# Side-chain edits in a minibinder against RuvC

The target was the bacterial crossover junction endodeoxyribonuclease RuvC.

Target sequence: MRVIGVDPGIVVTGFGIIDKKNNNIIAHSYGTVKPPKTMSLSDRLGYLYDEISSLLDKYKPNMLAVEDTFYSKNFKSAMLLGQARGSIILAGYCANVSCIEFSPKKIKKSVVGNGNASKEQVQYMVKNILHLDKLPTPLDASDALAIGLCYLNQNSI

Starting binder sequence: QVDLSAFNLAELDLSDPEEARELLRAAKRVGRQVEASGDPELLDRFANKAKFFREQMKMHLELGEVPEEDKPAVREFIQ

Folding the sequences together gives this model.
């Protein structure tokens, strides 16, 4: 089984591809998608859609797991985040990849065992569960791996 | 039939020592039942859950968040 976790962002979007075979859980690949700052909104959304679609085509995951939250203090930033998330979900739909969403609290509880865990605690658990040599960087990629791990820790799996 | 829902990390908070004890007891009880069942699908599902729980308990032990009286049982489970 293969899941891609995606941490949506208007400036930086994290992704993490995790393979599970029997009880072996490994990070296949992880990183970020970062549209050039000179792009218009429509071009940034297209860039994000294209990059996620390319990852879906290349890795052919069974599941796309996305963080489901409006986390911003100002209205404009919240709208831009929702648009970025919409582009990612649409890419999954067009690629015929099933999509599931998790709240930030659910992700933290599933990965750390504490719904109020710090980013550092999440990063530490991602490293240990996946047996990585070093803490996964940047934090956007670590958060994306955590979203994928959350999916793999569900009762139905 | 074995009920894996008793081993549900989403319902219990491991930062609470009493909930951590309950989950550890559930893990041991469910593990014995799954082994007795001989069902390879249940064994795989239990092993996956136990892997997450084991790593979480390792972290809580390293951070000094496990009460002294619980450390022997936690160390045994982590092995």
């Amino acid at each position: 089984m293969r899941v891609i976790g995606v941490d949506p962002g208007i400036v930086v979007t994290g992704f993490g591809i995790i393979d599970k075979k029997n009880n072996n859980i490994i990070a296949h690949s992880y990183g970020t998608v970062k549209p050039p700052k000179t792009m218009s909104l429509s071009d940034r959304l297209g860039y994000l859609y294209d990059e996620i679609s390319s990852l879906l085509d290349k890795y052919k995951p069974n599941m796309l797991a996305v963080e489901d939250t409006f986390y911003s203090k100002n209205f404009k930033s919240a709208m831009l985040l929702g648009q970025a998330r919409g582009s990612i979900i649409l890419a999954g739909y067009c690629a015929n990849v099933s999509c599931i969403e998790f709240s930030p609290k659910k992700i933290k509880k599933s990965v750390v065992g504490n719904g109020n865990a710090s980013k550092e605690q999440v990063q530490y658990m991602v490293k240990n569960i996946l047996h990585l040599d070093k803490l996964p960087t940047p934090l956007d990629a670590s958060d994306a791996l955590a979203i994928g791990l959350c999916y793999l820790n569900q009762n139905s799996i | 039939q074995v009920d894996l829902s008793a081993f549900n990390l989403a319902e219990l908070d491991l930062s609470d020592p009493e909930e951590a004890r309950e989950l550890l007891r559930a893990a041991k009880r469910v593990g014995r039942q799954v082994e007795a069942s001989g069902d390879p699908e249940l064994l795989d599902r239990f092993a996956n859950k136990a892997k997450f729980f084991r790593e979480q308990m390792k972290m809580h032990l390293e951070l000094g968040e496990v009460p002294e009286e619980d450390k022997p049982a936690v160390r045994e489970f982590i092995q």

All structures and outcomes here were computed, and none was verified by measurement.

## Q56→I

In binder helix 2, Q56 hydrogen-bonded to the target backbone at S110 and V111 and lay against V111, V112 and M125. With isoleucine, predicted binding was weaker, and the starting design remained the baseline. No reliable bound arrangement emerged, perhaps because an isoleucine side chain cannot form those bonds.

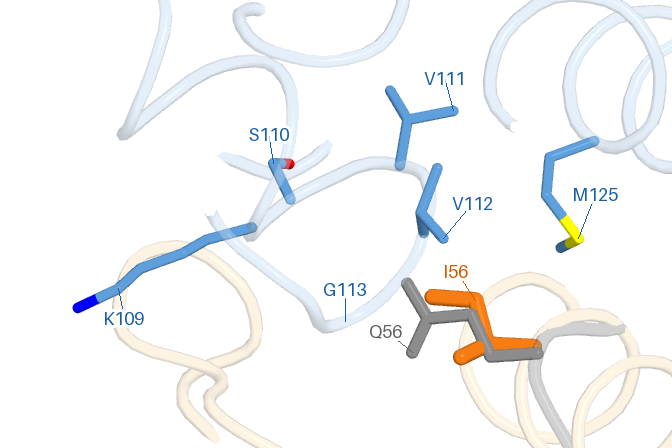
Q56→I near target S110, V111 and M125, with the old side chain gray, the new one orange and target residues blue. Throughout, dashed lines are the polar contacts of just the one model drawn; the text follows the consensus of the predictions, so the two can differ.

## N48→V

N48, also in helix 2, touched target K20 and hydrogen-bonded to the backbone of L152. Valine had a positive predicted effect and entered the baseline. It met target K20, N23 and I25, suggesting that a small nonpolar group suited the surface around I25. Binder L9, E11 and D13 also gained contacts, including a salt bridge from E11 to target K106.

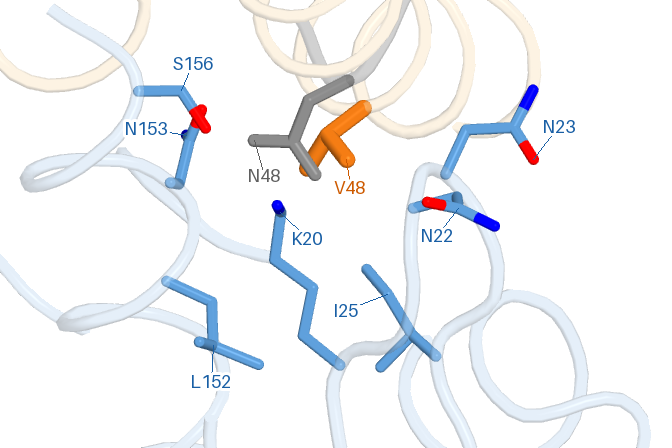
N48→V near target K20, N23, I25 and L152.

## L9→P

The binder's loop residue L9 rested against target N153. Proline strengthened predicted binding and was kept. It only grazed target K109 and N153, but binder A10 and K49 gained contacts along target N153 to N155, while A10 and D13 lost others. The rigid ring may have favored a better loop position.

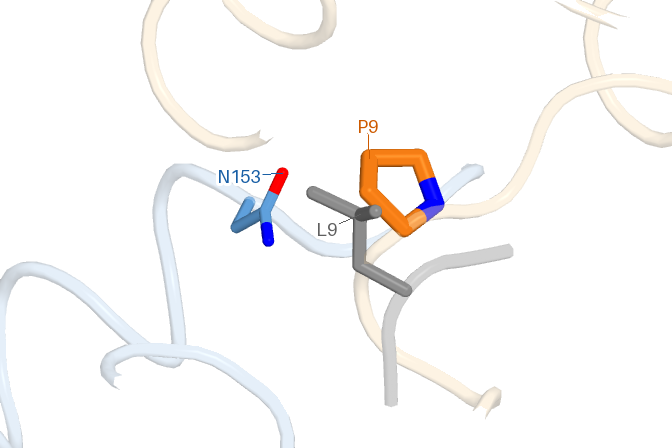
L9→P beside target N153.

## A47→N

A47 in helix 2 touched target N23. Asparagine left predicted binding about the same and was not adopted. It touched the same residue, so its amide apparently added little.

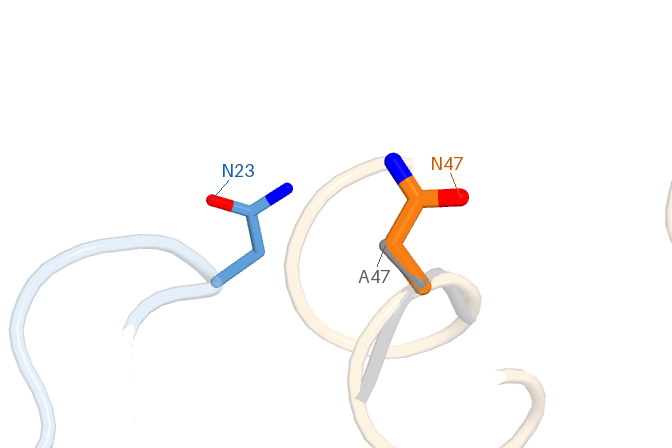
A47→N beside target N23.

## M59→Q

M59 in helix 2 nestled against target Q121, Y124 and M125. The predicted effect of glutamine was strongly negative, so methionine stayed. The design could not be placed confidently on the target. A polar amide was probably a poor match for the largely nonpolar surfaces of Y124 and M125.

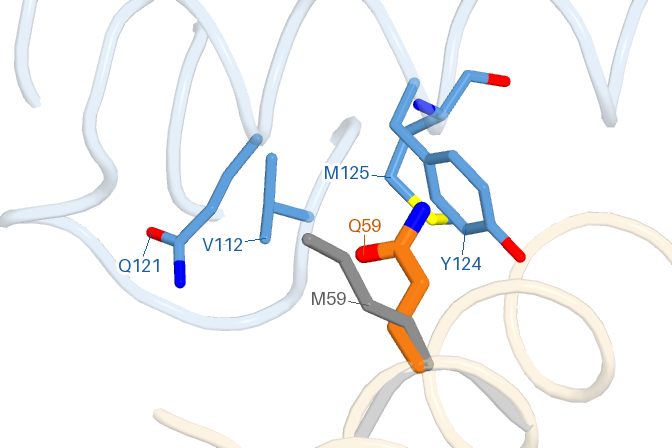
M59→Q, laid onto the baseline pose, near target Q121, Y124 and M125.

## L4→Y

L4, in a binder loop, only brushed target N155. Tyrosine weakened predicted binding and was dropped. Its contact was equally marginal, while binder R45 lost a hydrogen bond to the backbone of target I157, suggesting an indirect cost.

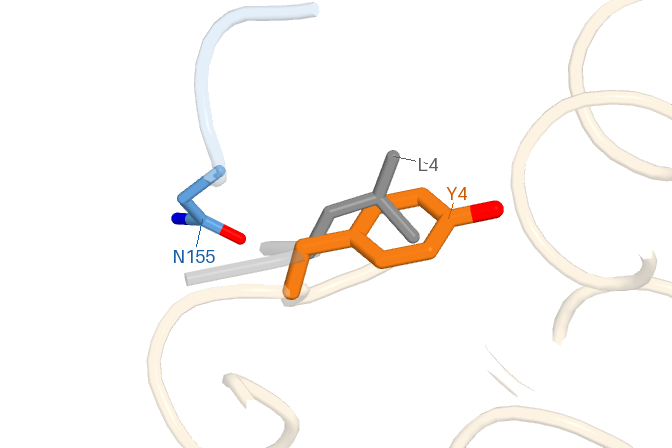
L4→Y beside target N155.

## Q56→R

In this baseline, binder Q56 hydrogen-bonded to the backbone of target S110 and touched V112, G113 and M125. Predicted binding was much weaker with arginine, and glutamine remained. There was no dependable pose to inspect, but the longer, charged side chain may not have fitted where the neutral amide did.

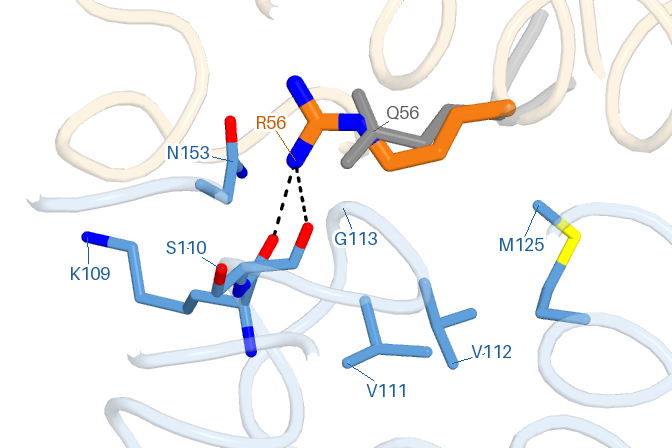
Q56→R near target S110, V112, G113 and M125.

## R45→Q

From helix 2, R45 hydrogen-bonded to the target backbone at N155 and I157 and leaned on I157. The edit to glutamine had a negative predicted effect and was set aside. The new residue held no consistent contact, probably because it lacked arginine's reach.

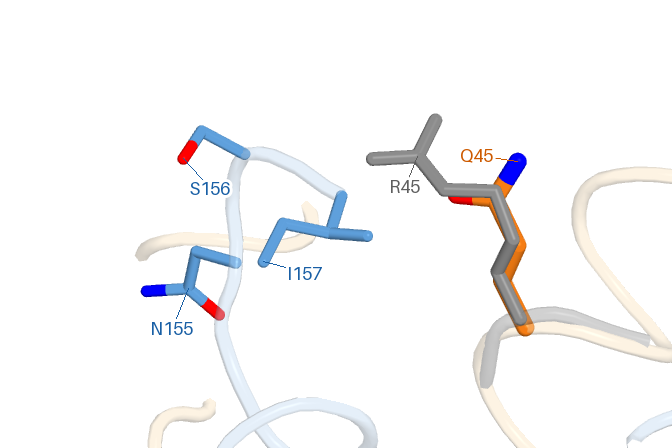
R45→Q near target N155, S156 and I157.

## L12→T

The binder's loop residue L12 lightly touched target K109 and G113. With threonine, predicted binding was stronger, and this design became the baseline. The local contacts stayed faint and did not explain the gain. Elsewhere, binder Q56 regained its hydrogen bond to the backbone of target V111 and lost contact with G113.

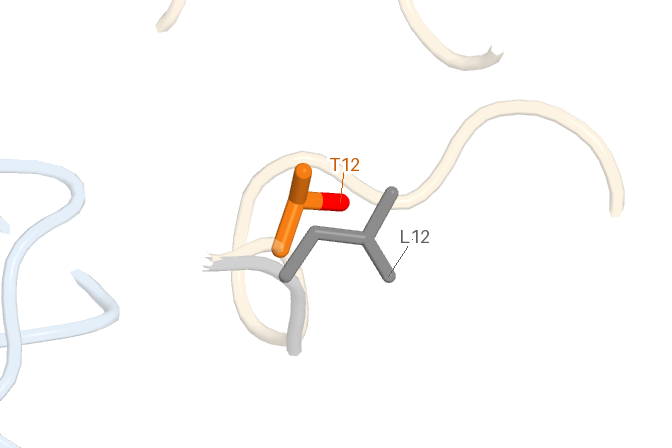
L12→T, with no target residue close enough to be drawn.

## E55→G

E55 in helix 2 lay against target N128 and I129. Glycine made predicted binding much weaker and was rejected. It scarcely reached target M125 and N128, and binder K49 and Q56 lost hydrogen bonds to the target backbone. Removing the side chain probably cost both packing and helix stability.

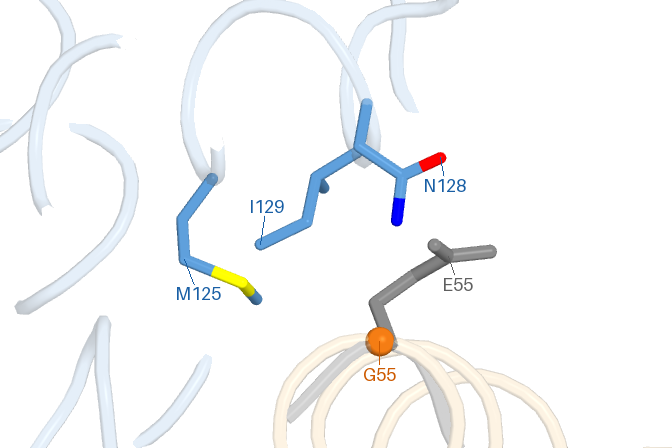
E55→G near target M125, N128 and I129.

## Q56→R with T12 present

Binder Q56 now hydrogen-bonded to the backbones of target S110 and V111 and touched V111, V112 and M125. On this baseline, arginine had a strongly negative predicted effect and was discarded. Again no reliable pose emerged. Together with the isoleucine result, this suggested that the site favored both glutamine's size and its amide.

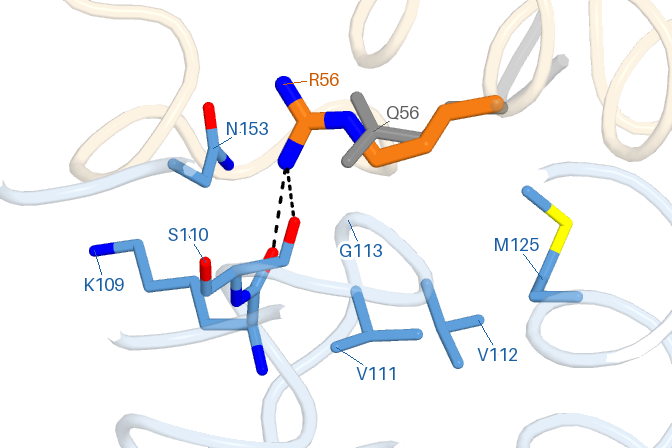
Q56→R near target S110, V111, V112 and M125.

## K49→Q

K49 in helix 2 hydrogen-bonded to the target backbone at N153 and Q154 and touched N155. Predicted binding became far weaker with glutamine, so lysine stayed. Glutamine kept the N153 bond and reached target I157, but lost the Q154 and N155 contacts. Lysine's charged tip may have bridged neighboring backbone carbonyls more effectively.

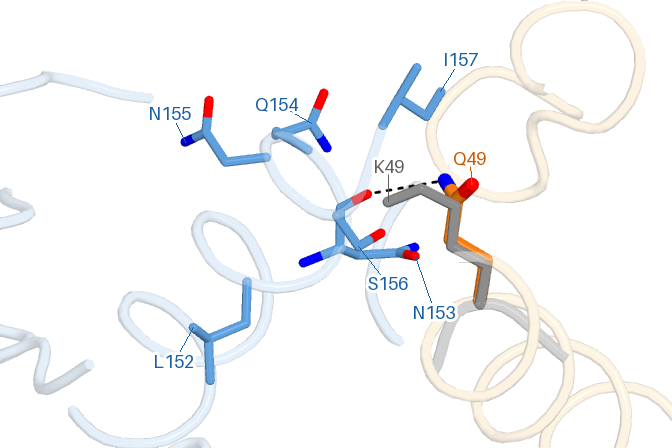
K49→Q near target N153, Q154, N155 and I157.

## F52→T

F52 in helix 2 sat among target I25, I129, L149 and N153. For threonine, the predicted effect was strongly negative, and the baseline stood. The smaller residue touched and hydrogen-bonded to N153 but lost the nonpolar partners. That bond apparently could not repay the loss of hydrophobic packing.

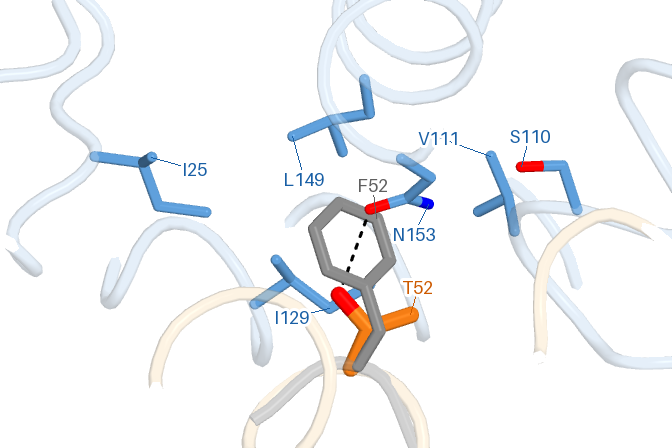
F52→T near target I25, I129, L149 and N153.

## E11→Y

The binder's loop residue E11 lay against target K106 and formed a salt bridge with it. Tyrosine gave much weaker predicted binding and was not kept. It touched target Q154 instead, while binder K49 lost its bond to that residue. Losing the charge pair and disturbing K49 probably both contributed.

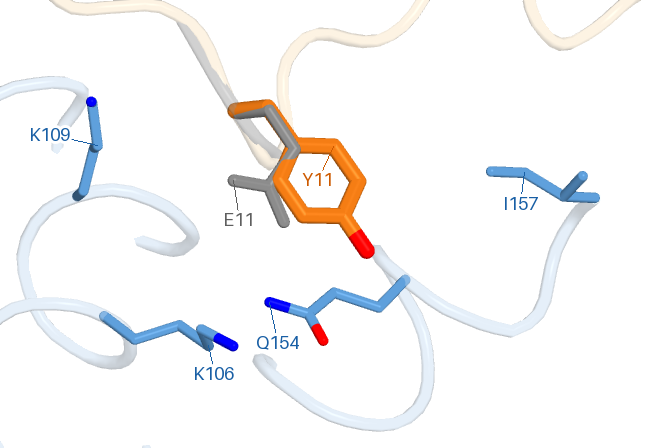
E11→Y near target K106 and Q154.

## A10→L

In the same loop, A10 touched target N153. Predicted binding was far weaker with leucine, so alanine remained. Leucine reached target S110 and Q154, but binder E11 lost its salt bridge and binder K49 its bond to Q154. The added bulk may have displaced these more useful interactions.

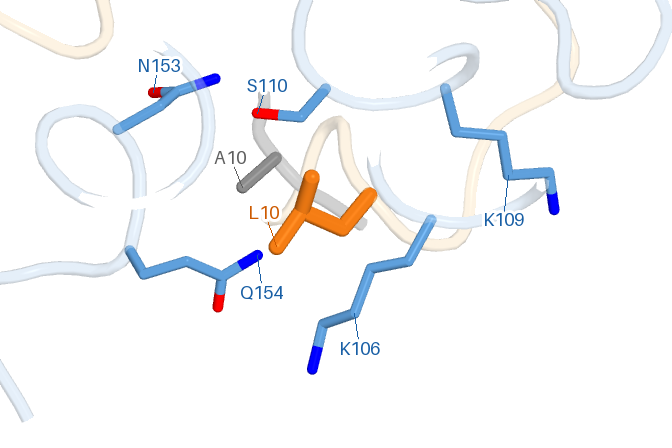
A10→L near target K106, S110, N153 and Q154.

## E11→K

This edit reversed the charge of binder E11, the salt-bridge partner of target K106. The predicted effect was negative, and glutamate was retained. Lysine only skimmed target K109. Both replacements of E11 removed the salt bridge, a likely shared cost, although charge alone did not explain why tyrosine fared worse.

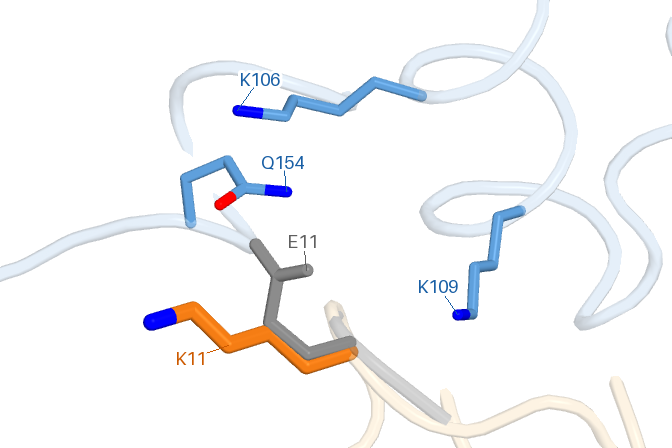
E11→K near target K106 and K109.

## F52→Y

Tyrosine added a hydroxyl to binder F52, whose ring contacted target I25, I129, L149 and N153. Predicted binding was much weaker, and the edit was dropped. Tyrosine kept those partners and added a hydrogen bond to the backbone of L149, so the contacts did not explain the result. As with threonine, a polar group may have been costly in this mostly nonpolar site.

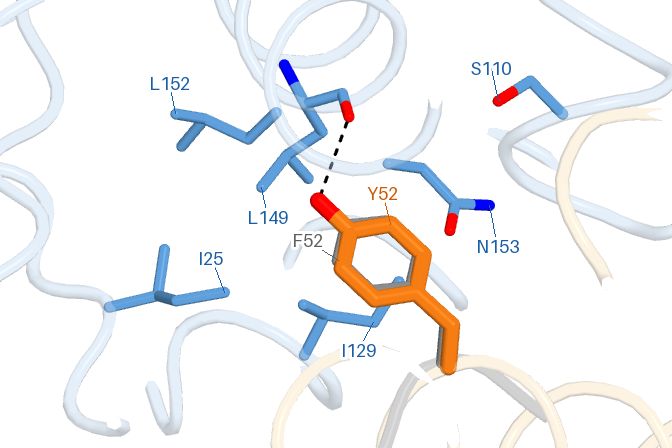
F52→Y near target I25, I129, L149 and N153.

## L63→F

L63 in helix 2 made only glancing contact with target Q121. Phenylalanine had an essentially neutral predicted effect, leaving the baseline unchanged. Its ring met target E120, Q121 and Y124, and binder A10 and E11 gained contacts with target Q154. Losses at binder V48 and K49 may have offset these gains.

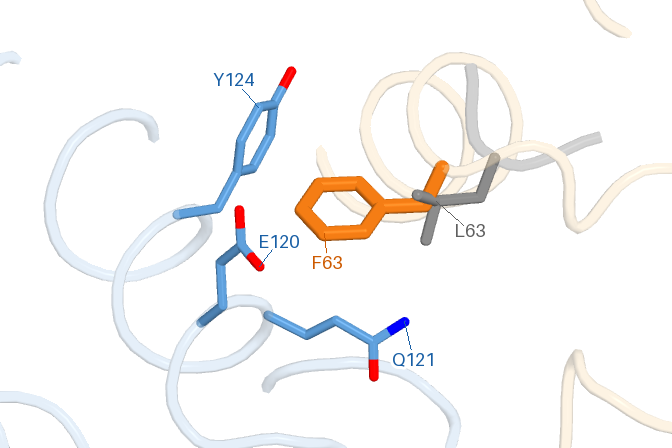
L63→F near target E120, Q121 and Y124.

## N48→V, L9→P and L12→T together

The best design overall carried these three edits, and its predicted binding was much stronger than that of the start.

Final binder sequence: QVDLSAFNPAETDLSDPEEARELLRAAKRVGRQVEASGDPELLDRFAVKAKFFREQMKMHLELGEVPEEDKPAVREFIQ

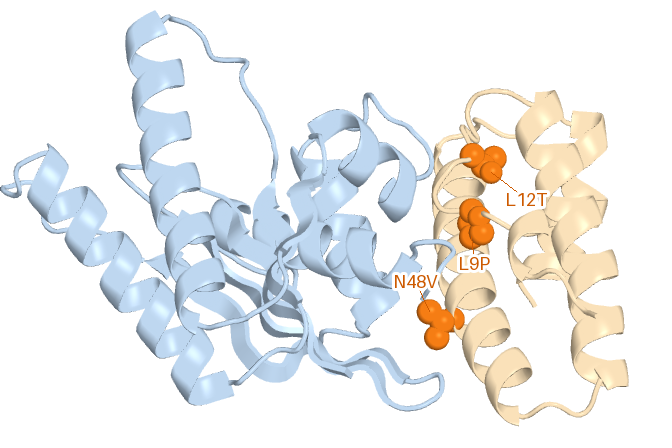
The final complex, with the target pale blue, the binder pale orange and the side chains from L9→P, L12→T and N48→V as orange spheres.

The predictions favored an interface carried by binder helix 2. Its nonpolar positions were valine at 48 against target I25, phenylalanine at 52 among target I25, I129 and L149, and methionine at 59 against target Y124 and M125. Around them, binder R45, K49 and Q56 supplied long hydrogen-bond donors for the target backbone, and E55 supplied a side chain to pack against target N128 and I129. In the binder loop, the predictions favored proline at 9, a small residue at 10, an acid at 11 to pair with target K106, and threonine at 12.

They disfavored polar replacements at binder positions 52 and 59, glycine at 55, isoleucine or arginine at 56, bulk at 10, tyrosine at 4, and loss of the original charges at 11, 45 and 49. Larger side chains at 47 and 63 brought no predicted benefit.